# An antibody Fv against the surface loops of a deaminase

The binder covers a patch of loops on 2-iminobutanoate/2-iminopropanoate deaminase. The patch is rich in alanine, glycine, serine and proline, so it offers a partner stretches of backbone as well as side chains.

Target sequence: MSSIIRKIINTSKAPAAIGPYSQAVVVDRTMYVSGQLGMDPASGQLVEGGVQAQTKQALVNMGEILKEAGCGYDSVVKTTVLLADMNDFVSVNDVYKTFFSSSFPARAAYQVAALPRGGLVEIEAVAVLGPLTEVS

Starting Fv: VH: QVQLQESGPGLVKPSQTLSLTCSFSGFSGSSTNYAVGWIRQPSGKGLEWLAYIVNEEQARYNPSLKSRLTISKDTSKNQVSLKITSVTAADTAVYFCARTYDYTFDYWGQGTLVTVSS VL: DIQMTQSTSSLSASVGDRVTITCRASQRIDNYLAWYQQKPGKAVKLLIYYASSLQSGVPSRFSGSGSGTDYTLTISSLQQEDFATYFCQQDLKLPWTFGQGTKLEIK

A model of the two together, with the target as the first chain:
């Protein structure tokens, strides 16, 4: 009986995971990416510019974590978008759509009572490592 | 049984470099889930955060002192070091190292007094 | 920088008293506030994090409250071992800053 390999992903180019979590975990070919806030990894602060700036930075942070695992946005099959205010959904989508191809991930999006550090948006993801073949 | 212990020179002359070492146990120096930081307290005064480090690429400094501070980590020895250049009497303080977890300092050393005097 | 102010620098009380220590931030910190206990020659001890969450191993007579800019540490029935200096700290924004401390002395 062989064991299942579990790999912890950590990059200094995304906000450090100080606390009881990892930036991402890979099990076999499945990668689980922690929810990303619009936080500048160098300053440790939320970026200025409102929800769209925070969405951009959250997805840039996700991209650095994906890159550390040897994959990219095209490997993402599922996202969950957490919003401080559901009225921001269209504004978030306007940024979000620029990071993914026409084969968009499956998605849940919903409003929460609060996000860490007063964030306006948090995005988590599941990715599958290795080349994906599109079928029709 | 998380433990941290500071060591330092006790006495430093003005204009010299102050070097401090924090030795810790009960958590791994290679972990990125914890940071180790330095806080100082001048006699009869409040606490001043100086710096923290997660790893060599992720160090943060108090802007008021950043040009004089260097923090570094030796993961194989479970040690964090702080250097303060060009010291003056204003740098006389008790220096603490502490572990941060979720940005609060949950374990502290007992502190080491450093006096800057001719 | 966020300034943290503890308006009372020293406070005298007796064993069994209810004691409150206050802390005010110069801007909203929205519960990103910790309380610490310091005794001479001893390691500083975390009591409360996120304004009201009790650190493991800290007696339940300690509690934290407040919101926005105004925060309070309460000791419901003072014990002999509680005579110490108490500091608040904001952990919302770098640089992390501390109040100047409130020394709790035996009456």

Binder residues are marked VH or VL and numbered sequentially along each chain, without an antibody numbering scheme. At the start, the VH loops gather around the target stretch from N10 to Y21. VH R60 and VL K93 meet a second target loop, P41 to Q45, while VH Y103, VL Y32 and VL D91 contact target R117.

All structures and binding outcomes here are computed predictions, with no experiment behind them. Each mutant is built on the running best and compared with it, beginning with the starting Fv.

## CDR-H2 and the light-chain loops

Is the VH Q58M mutant going to bind the target worse? Yes, it is predicted to bind worse. In CDR-H2, VH Q58 rests against target S12, whereas the methionine cannot be placed with confidence. A polar amide may suit this serine and the nearby backbone better than a thioether, though the uncertain structure makes that a tentative reading. The glutamine stays.

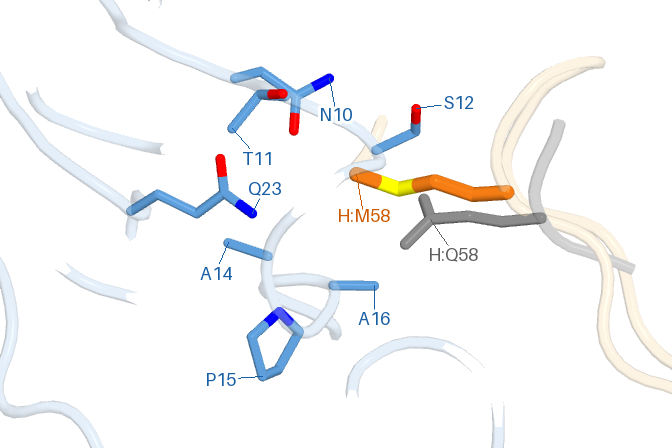
VH Q58M, with the old side chain in gray, the new one in orange and target residues, including S12, A14 and P15, in blue. In every panel, a dashed line is a polar contact in that particular model; the text goes by what most predictions agree on, which may be fewer bonds.

Does VL D30L strengthen or weaken the complex with the target? It strengthens the modelled complex. The CDR-L1 aspartate has no steady contact with the target, and the leucine only grazes target R117 and G118. Elsewhere, VL L92 now packs against target R117.

One might expect an acid to be useful near an arginine, but this aspartate forms no lasting salt bridge. The gain may come from a more nonpolar setting for the long arginine side chain. VL D30L is carried forward.

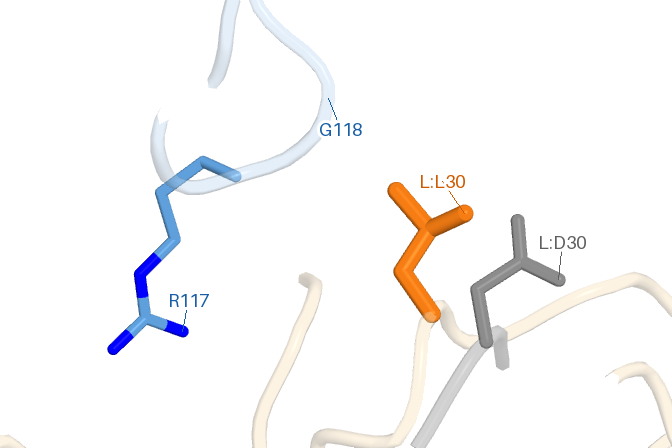
VL D30L beside target R117 and G118.

What does VL L94F do to the interaction with the target? Nothing notable; the predicted interaction holds. In CDR-L3, VL L94 hydrogen-bonds to target Q45 through its own backbone. Phenylalanine keeps that bond and also leans on Q45, but the added packing brings no clear benefit. The running best keeps leucine.

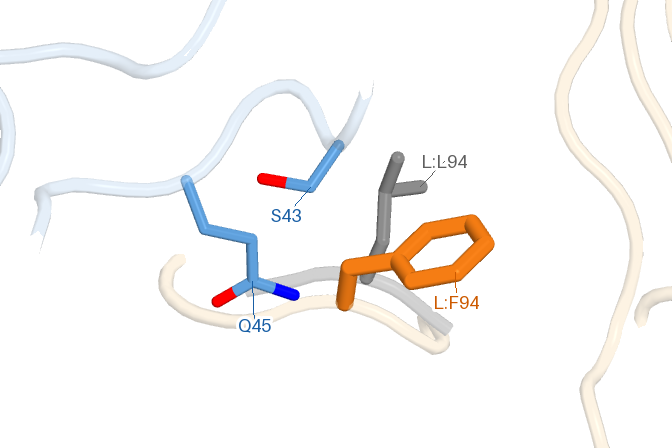
VL L94F with target S43 and Q45.

## Backbone contacts in CDR-H1 and CDR-L3

Does VH N33W hurt or help binding to the target? It hurts predicted binding badly. VH N33, in CDR-H1, pairs its backbone with that of target G19, and its side chain hydrogen-bonds to the backbone of target G19 and Y21. No reliable placement emerges for the tryptophan. A small amide can both donate and accept hydrogen bonds close to a peptide chain, and a bulky indole probably cannot reproduce that fit. The asparagine stays.

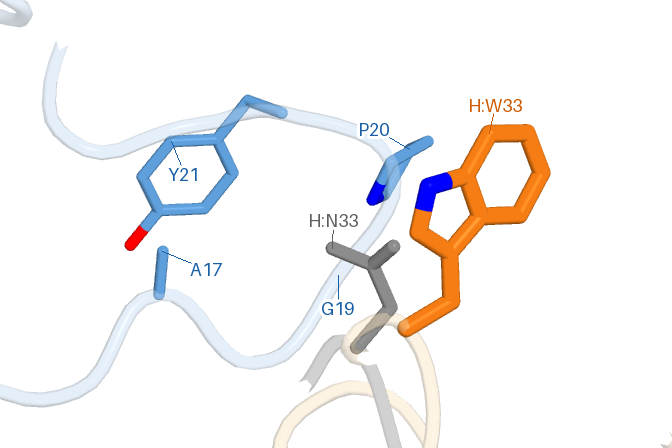
VH N33W with target A17, G19, P20 and Y21.

Is the VL L94Q mutant going to bind the target worse? No, it is expected to bind about equally. Glutamine makes the same backbone hydrogen bond to target Q45 as leucine, and its amide finds no additional partner. A bond made by the main chain can survive a considerable change in side-chain chemistry, as it does here. The change is not kept.

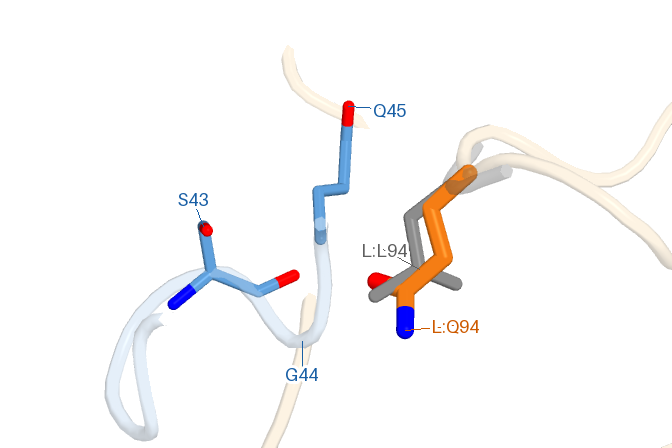
VL L94Q beside target S43, G44 and Q45.

## Around the target loop from P41 to Q45

Does VH R60Y strengthen or weaken the complex? It strengthens the predicted complex greatly. The CDR-H2 arginine hydrogen-bonds to the backbone of target P41 and A42 and lies against A42 and S43. Tyrosine keeps the bond to P41, gives up the one to A42 and settles against target S43 and G44. VH Q58 also gains a hydrogen bond to the backbone of target S12.

A plausible reason is that the flat, rigid ring covers these small residues better than a flexible charged chain, while its hydroxyl still reaches the backbone. VH R60Y joins VL D30L in the running best.

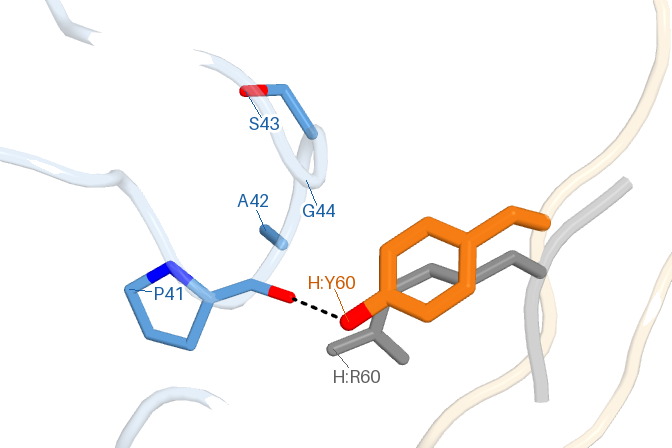
VH R60Y with target P41, A42, S43 and G44.

What do VH Y101F and VL L94H together do to the interaction? They tighten the modelled interaction. In CDR-H3, phenylalanine sits on target G19 and P20 just as tyrosine does, so that packing does not need the hydroxyl. In CDR-L3, histidine retains leucine's backbone bond to target Q45 and its packing there, but no longer rests on target G44. Its side chain adds hydrogen bonds to Q45 and to the backbone of target S43.

The imidazole, which can act as donor and acceptor, looks well matched to this polar spot. Since the changes arrive together, however, neither can be credited alone. Both are carried forward.

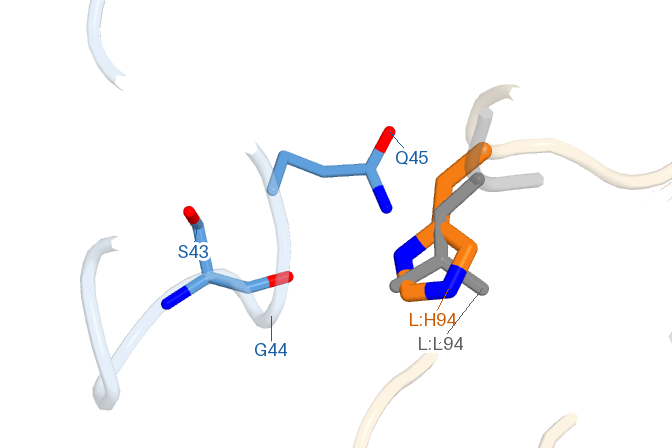
VL L94H with target S43, G44 and Q45.

Does VL H94Y hurt or help binding? It hurts, according to the prediction. Tyrosine lies against target G44 and Q45 and preserves the bond from its own backbone to Q45. It lacks histidine's side-chain hydrogen bonds to target S43 and Q45, which suggests that well-placed polar atoms matter more here than an aromatic surface. Histidine remains.

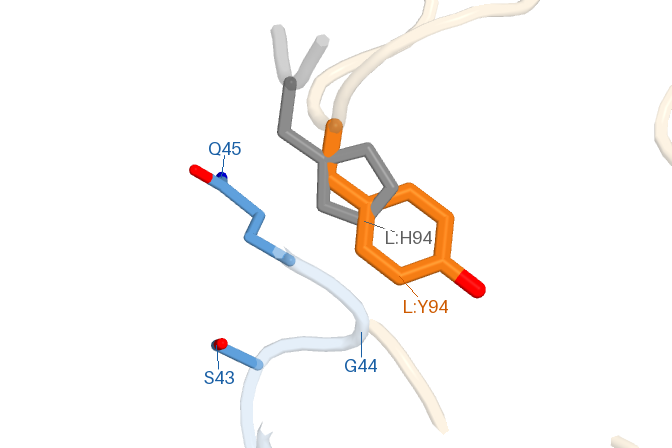
VL H94Y beside target S43, G44 and Q45.

## CDR-H3 and CDR-H2

Is the VH F105S mutant going to bind the target worse? No, its computed binding is about the same. Neither phenylalanine nor serine makes a steady target contact from this position at the end of CDR-H3, which probably explains why so large a change in size matters so little. The result does not tell us whether the ring helps the antibody fold. The running best keeps VH F105.

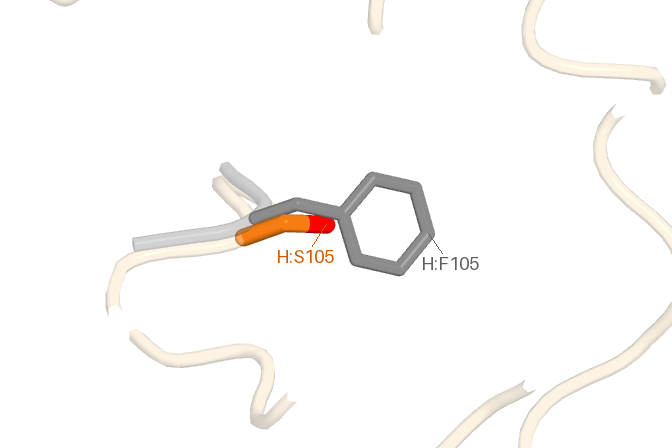
VH F105S, with no target residue near enough to be drawn.

Do VH Y60T and VH F101R together strengthen or weaken the complex? They weaken the predicted complex severely. VH Y60 bonds to the backbone of target P41 and, in the running best, covers target A42, S43 and G44. The shorter threonine loses the bond and merely brushes A42 and S43. Arginine at VH 101 still packs against target G19 and P20, as phenylalanine does.

The visible loss is at VH 60, but placing a charge against glycine and proline could also be costly, and this pair cannot separate the effects. Both changes are dropped.

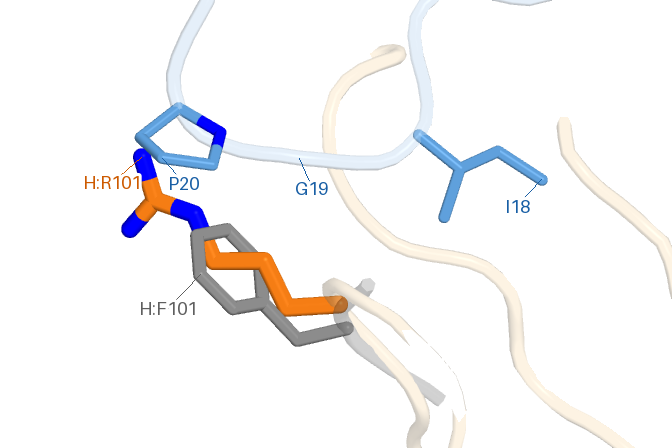
VH F101R with target I18, G19 and P20.

What does VH Q58Y do to the interaction? It loosens the modelled interaction. The glutamine now hydrogen-bonds to the backbone of target S12 and A14 and rests on S12. Tyrosine keeps these contacts, adds bonds to the backbone of target T11 and A16, and extends its packing to target P15 and A16. Meanwhile, VH T32 loses its hydrogen bond to target N10.

The local contacts do not explain the decline. The larger ring may shift how the neighbouring loops meet, so a richer set of contacts at one position need not mean a better interface overall. Glutamine is retained.

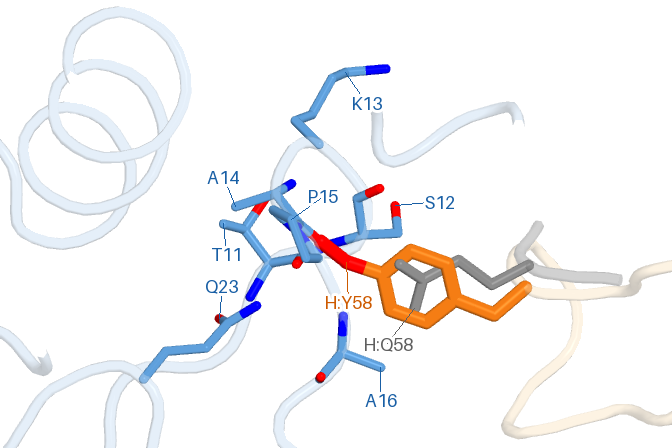
VH Q58Y among target residues including T11, S12, A14, P15 and A16.

Does VH Y60E hurt or help binding? It hurts predicted binding by a wide margin. Glutamate touches only target S43, losing tyrosine's hydrogen bond to target P41 and its packing on A42 and G44. A carboxylate cannot donate a hydrogen bond to a backbone carbonyl, and this short loop has no positive side chain to pair with it. Made alone, this change supports the view that tyrosine's ring and hydroxyl suit the site. VH Y60 stays.

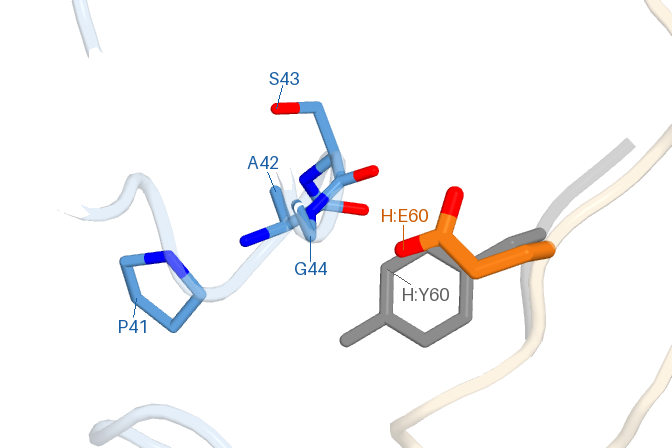
VH Y60E beside target P41, A42, S43 and G44.

## Along the target stretch from N10 to Y21

Is the VH E57H mutant going to bind the target worse? No, it is predicted to bind about as well. The CDR-H2 glutamate hydrogen-bonds to target S12 and packs against it, while histidine makes only glancing contact. The lost bond seems to contribute little, perhaps because water can satisfy the same groups. The running best is unchanged.

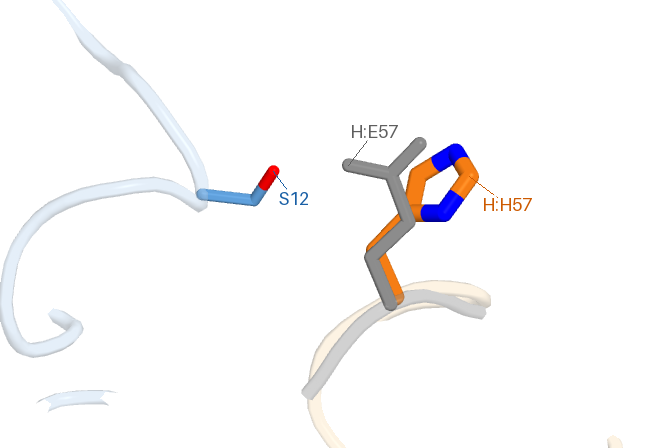
VH E57H next to target S12.

Does VH T32A strengthen or weaken the complex? It does neither in the prediction. The CDR-H1 threonine both bonds to and rests on target N10, whereas alanine just skims target N10, A17 and I18. The N10 hydrogen bond therefore looks dispensable, which also makes its loss an unlikely sole explanation for the VH Q58Y result. Threonine is kept.

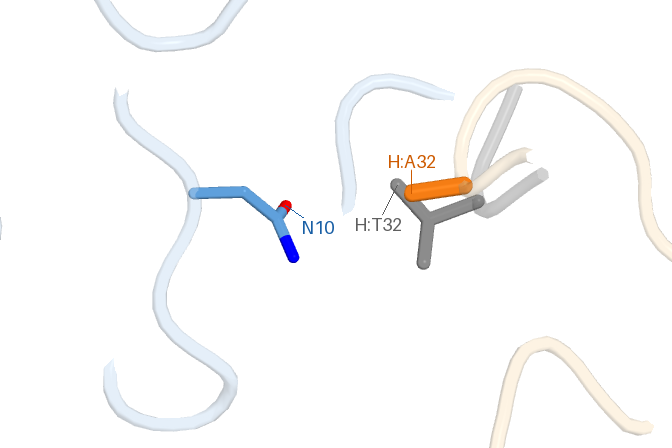
VH T32A next to target N10.

What do VH N33Q and VL L92W together do to the interaction? They loosen the predicted interaction sharply. In the running best, the VH N33 side chain bonds to the backbone of target A17, G19 and Y21. Glutamine loses the bond to A17 but keeps the others, along with the main-chain pairing to G19. In CDR-L3, tryptophan preserves leucine's backbone bond to target R117 and its packing there, and also reaches target G118.

These modest differences do not readily explain so large a fall. The longer amide may fit poorly, the indole may crowd the target loop, or both. Neither change is carried forward.

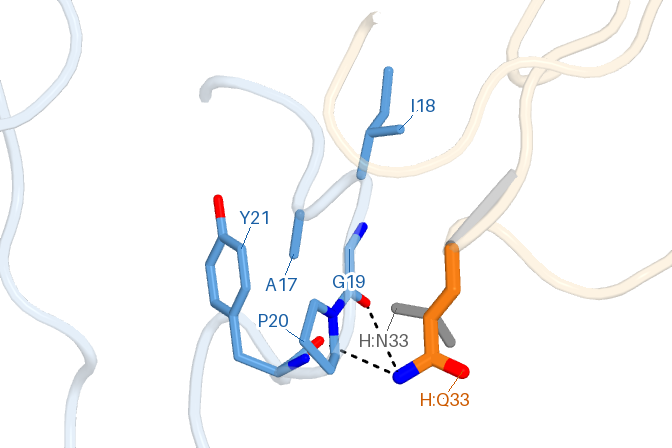
VH N33Q with target A17, I18, G19, P20 and Y21.

Does VH N55S hurt or help binding? Neither, as far as the computation shows. This CDR-H2 asparagine has only a faint contact with target S12, and serine has no steady one, so there appears to be little to lose. The running best keeps asparagine.

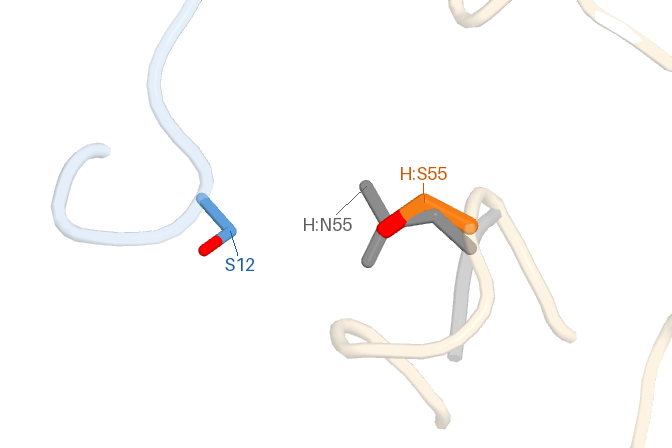
VH N55S near target S12.

Is the VH F101P mutant going to bind the target worse? Yes, it is expected to bind worse. Phenylalanine lies against target G19 and P20, while proline only grazes target I18 and G19. Aromatic faces often pack well on glycine and proline, and losing that cover is a likely cost. Proline may also constrain the CDR-H3 backbone, and the bond from VH T32 to target N10 disappears here too. Phenylalanine stays.

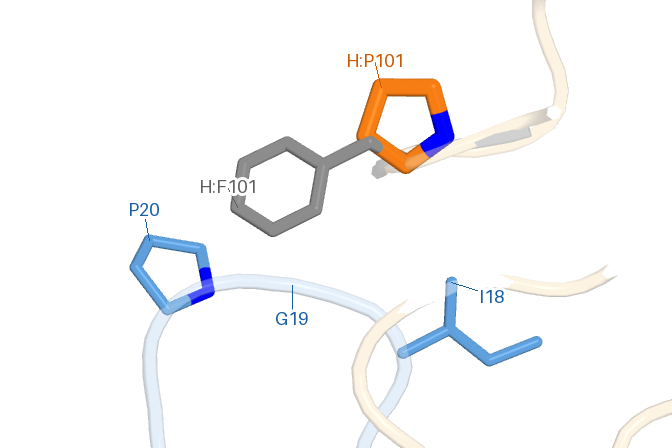
VH F101P with target I18, G19 and P20.

## The whole interface

The best design overall carries VH R60Y, VH Y101F, VL D30L and VL L94H. It is predicted to bind far better than the starting Fv, and its interface is modelled with confidence.

Final Fv: VH: QVQLQESGPGLVKPSQTLSLTCSFSGFSGSSTNYAVGWIRQPSGKGLEWLAYIVNEEQAYYNPSLKSRLTISKDTSKNQVSLKITSVTAADTAVYFCARTFDYTFDYWGQGTLVTVSS VL: DIQMTQSTSSLSASVGDRVTITCRASQRILNYLAWYQQKPGKAVKLLIYYASSLQSGVPSRFSGSGSGTDYTLTISSLQQEDFATYFCQQDLKHPWTFGQGTKLEIK

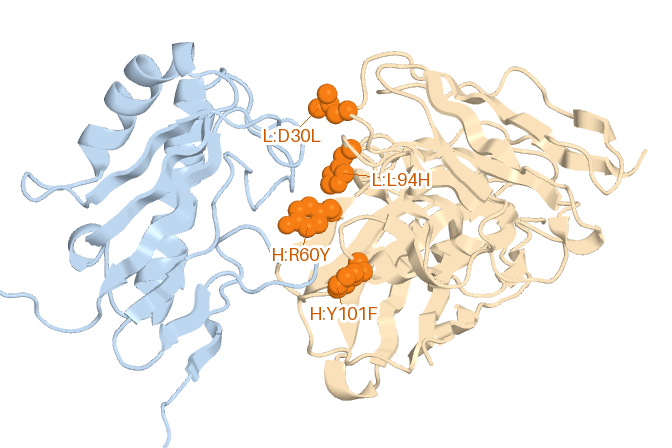
The whole final complex, with the target in pale blue, the binder in pale orange and the side chains that differ from the start as orange spheres.

## What this target wants from a binder

The predictions favor side chains that lie close against small loop residues and hydrogen-bond to their backbone. The clearest case is tyrosine at VH 60, spanning target P41 to G44, where arginine and glutamate both fare far worse. They also favor a compact asparagine at VH 33 for the backbone of target A17, G19 and Y21, an aromatic ring at VH 101 over target G19 and P20, and glutamine over methionine or tyrosine at VH 58.

On the light chain, they favor histidine at VL 94 for its hydrogen bonds to target S43 and Q45, and leucine over aspartate at VL 30. VH Y103, VL Y32, VL D91 and VL L92 surround target R117, although no mutant tests any of them alone. VH 32, 55, 57 and 105 tolerate the changes tried.

The predictions argue against a bulky residue at VH 33, a charge at VH 60, proline at VH 101 and trading histidine for tyrosine at VL 94. Across these loops, they favor a close fit and well-placed polar groups over simply adding contacts.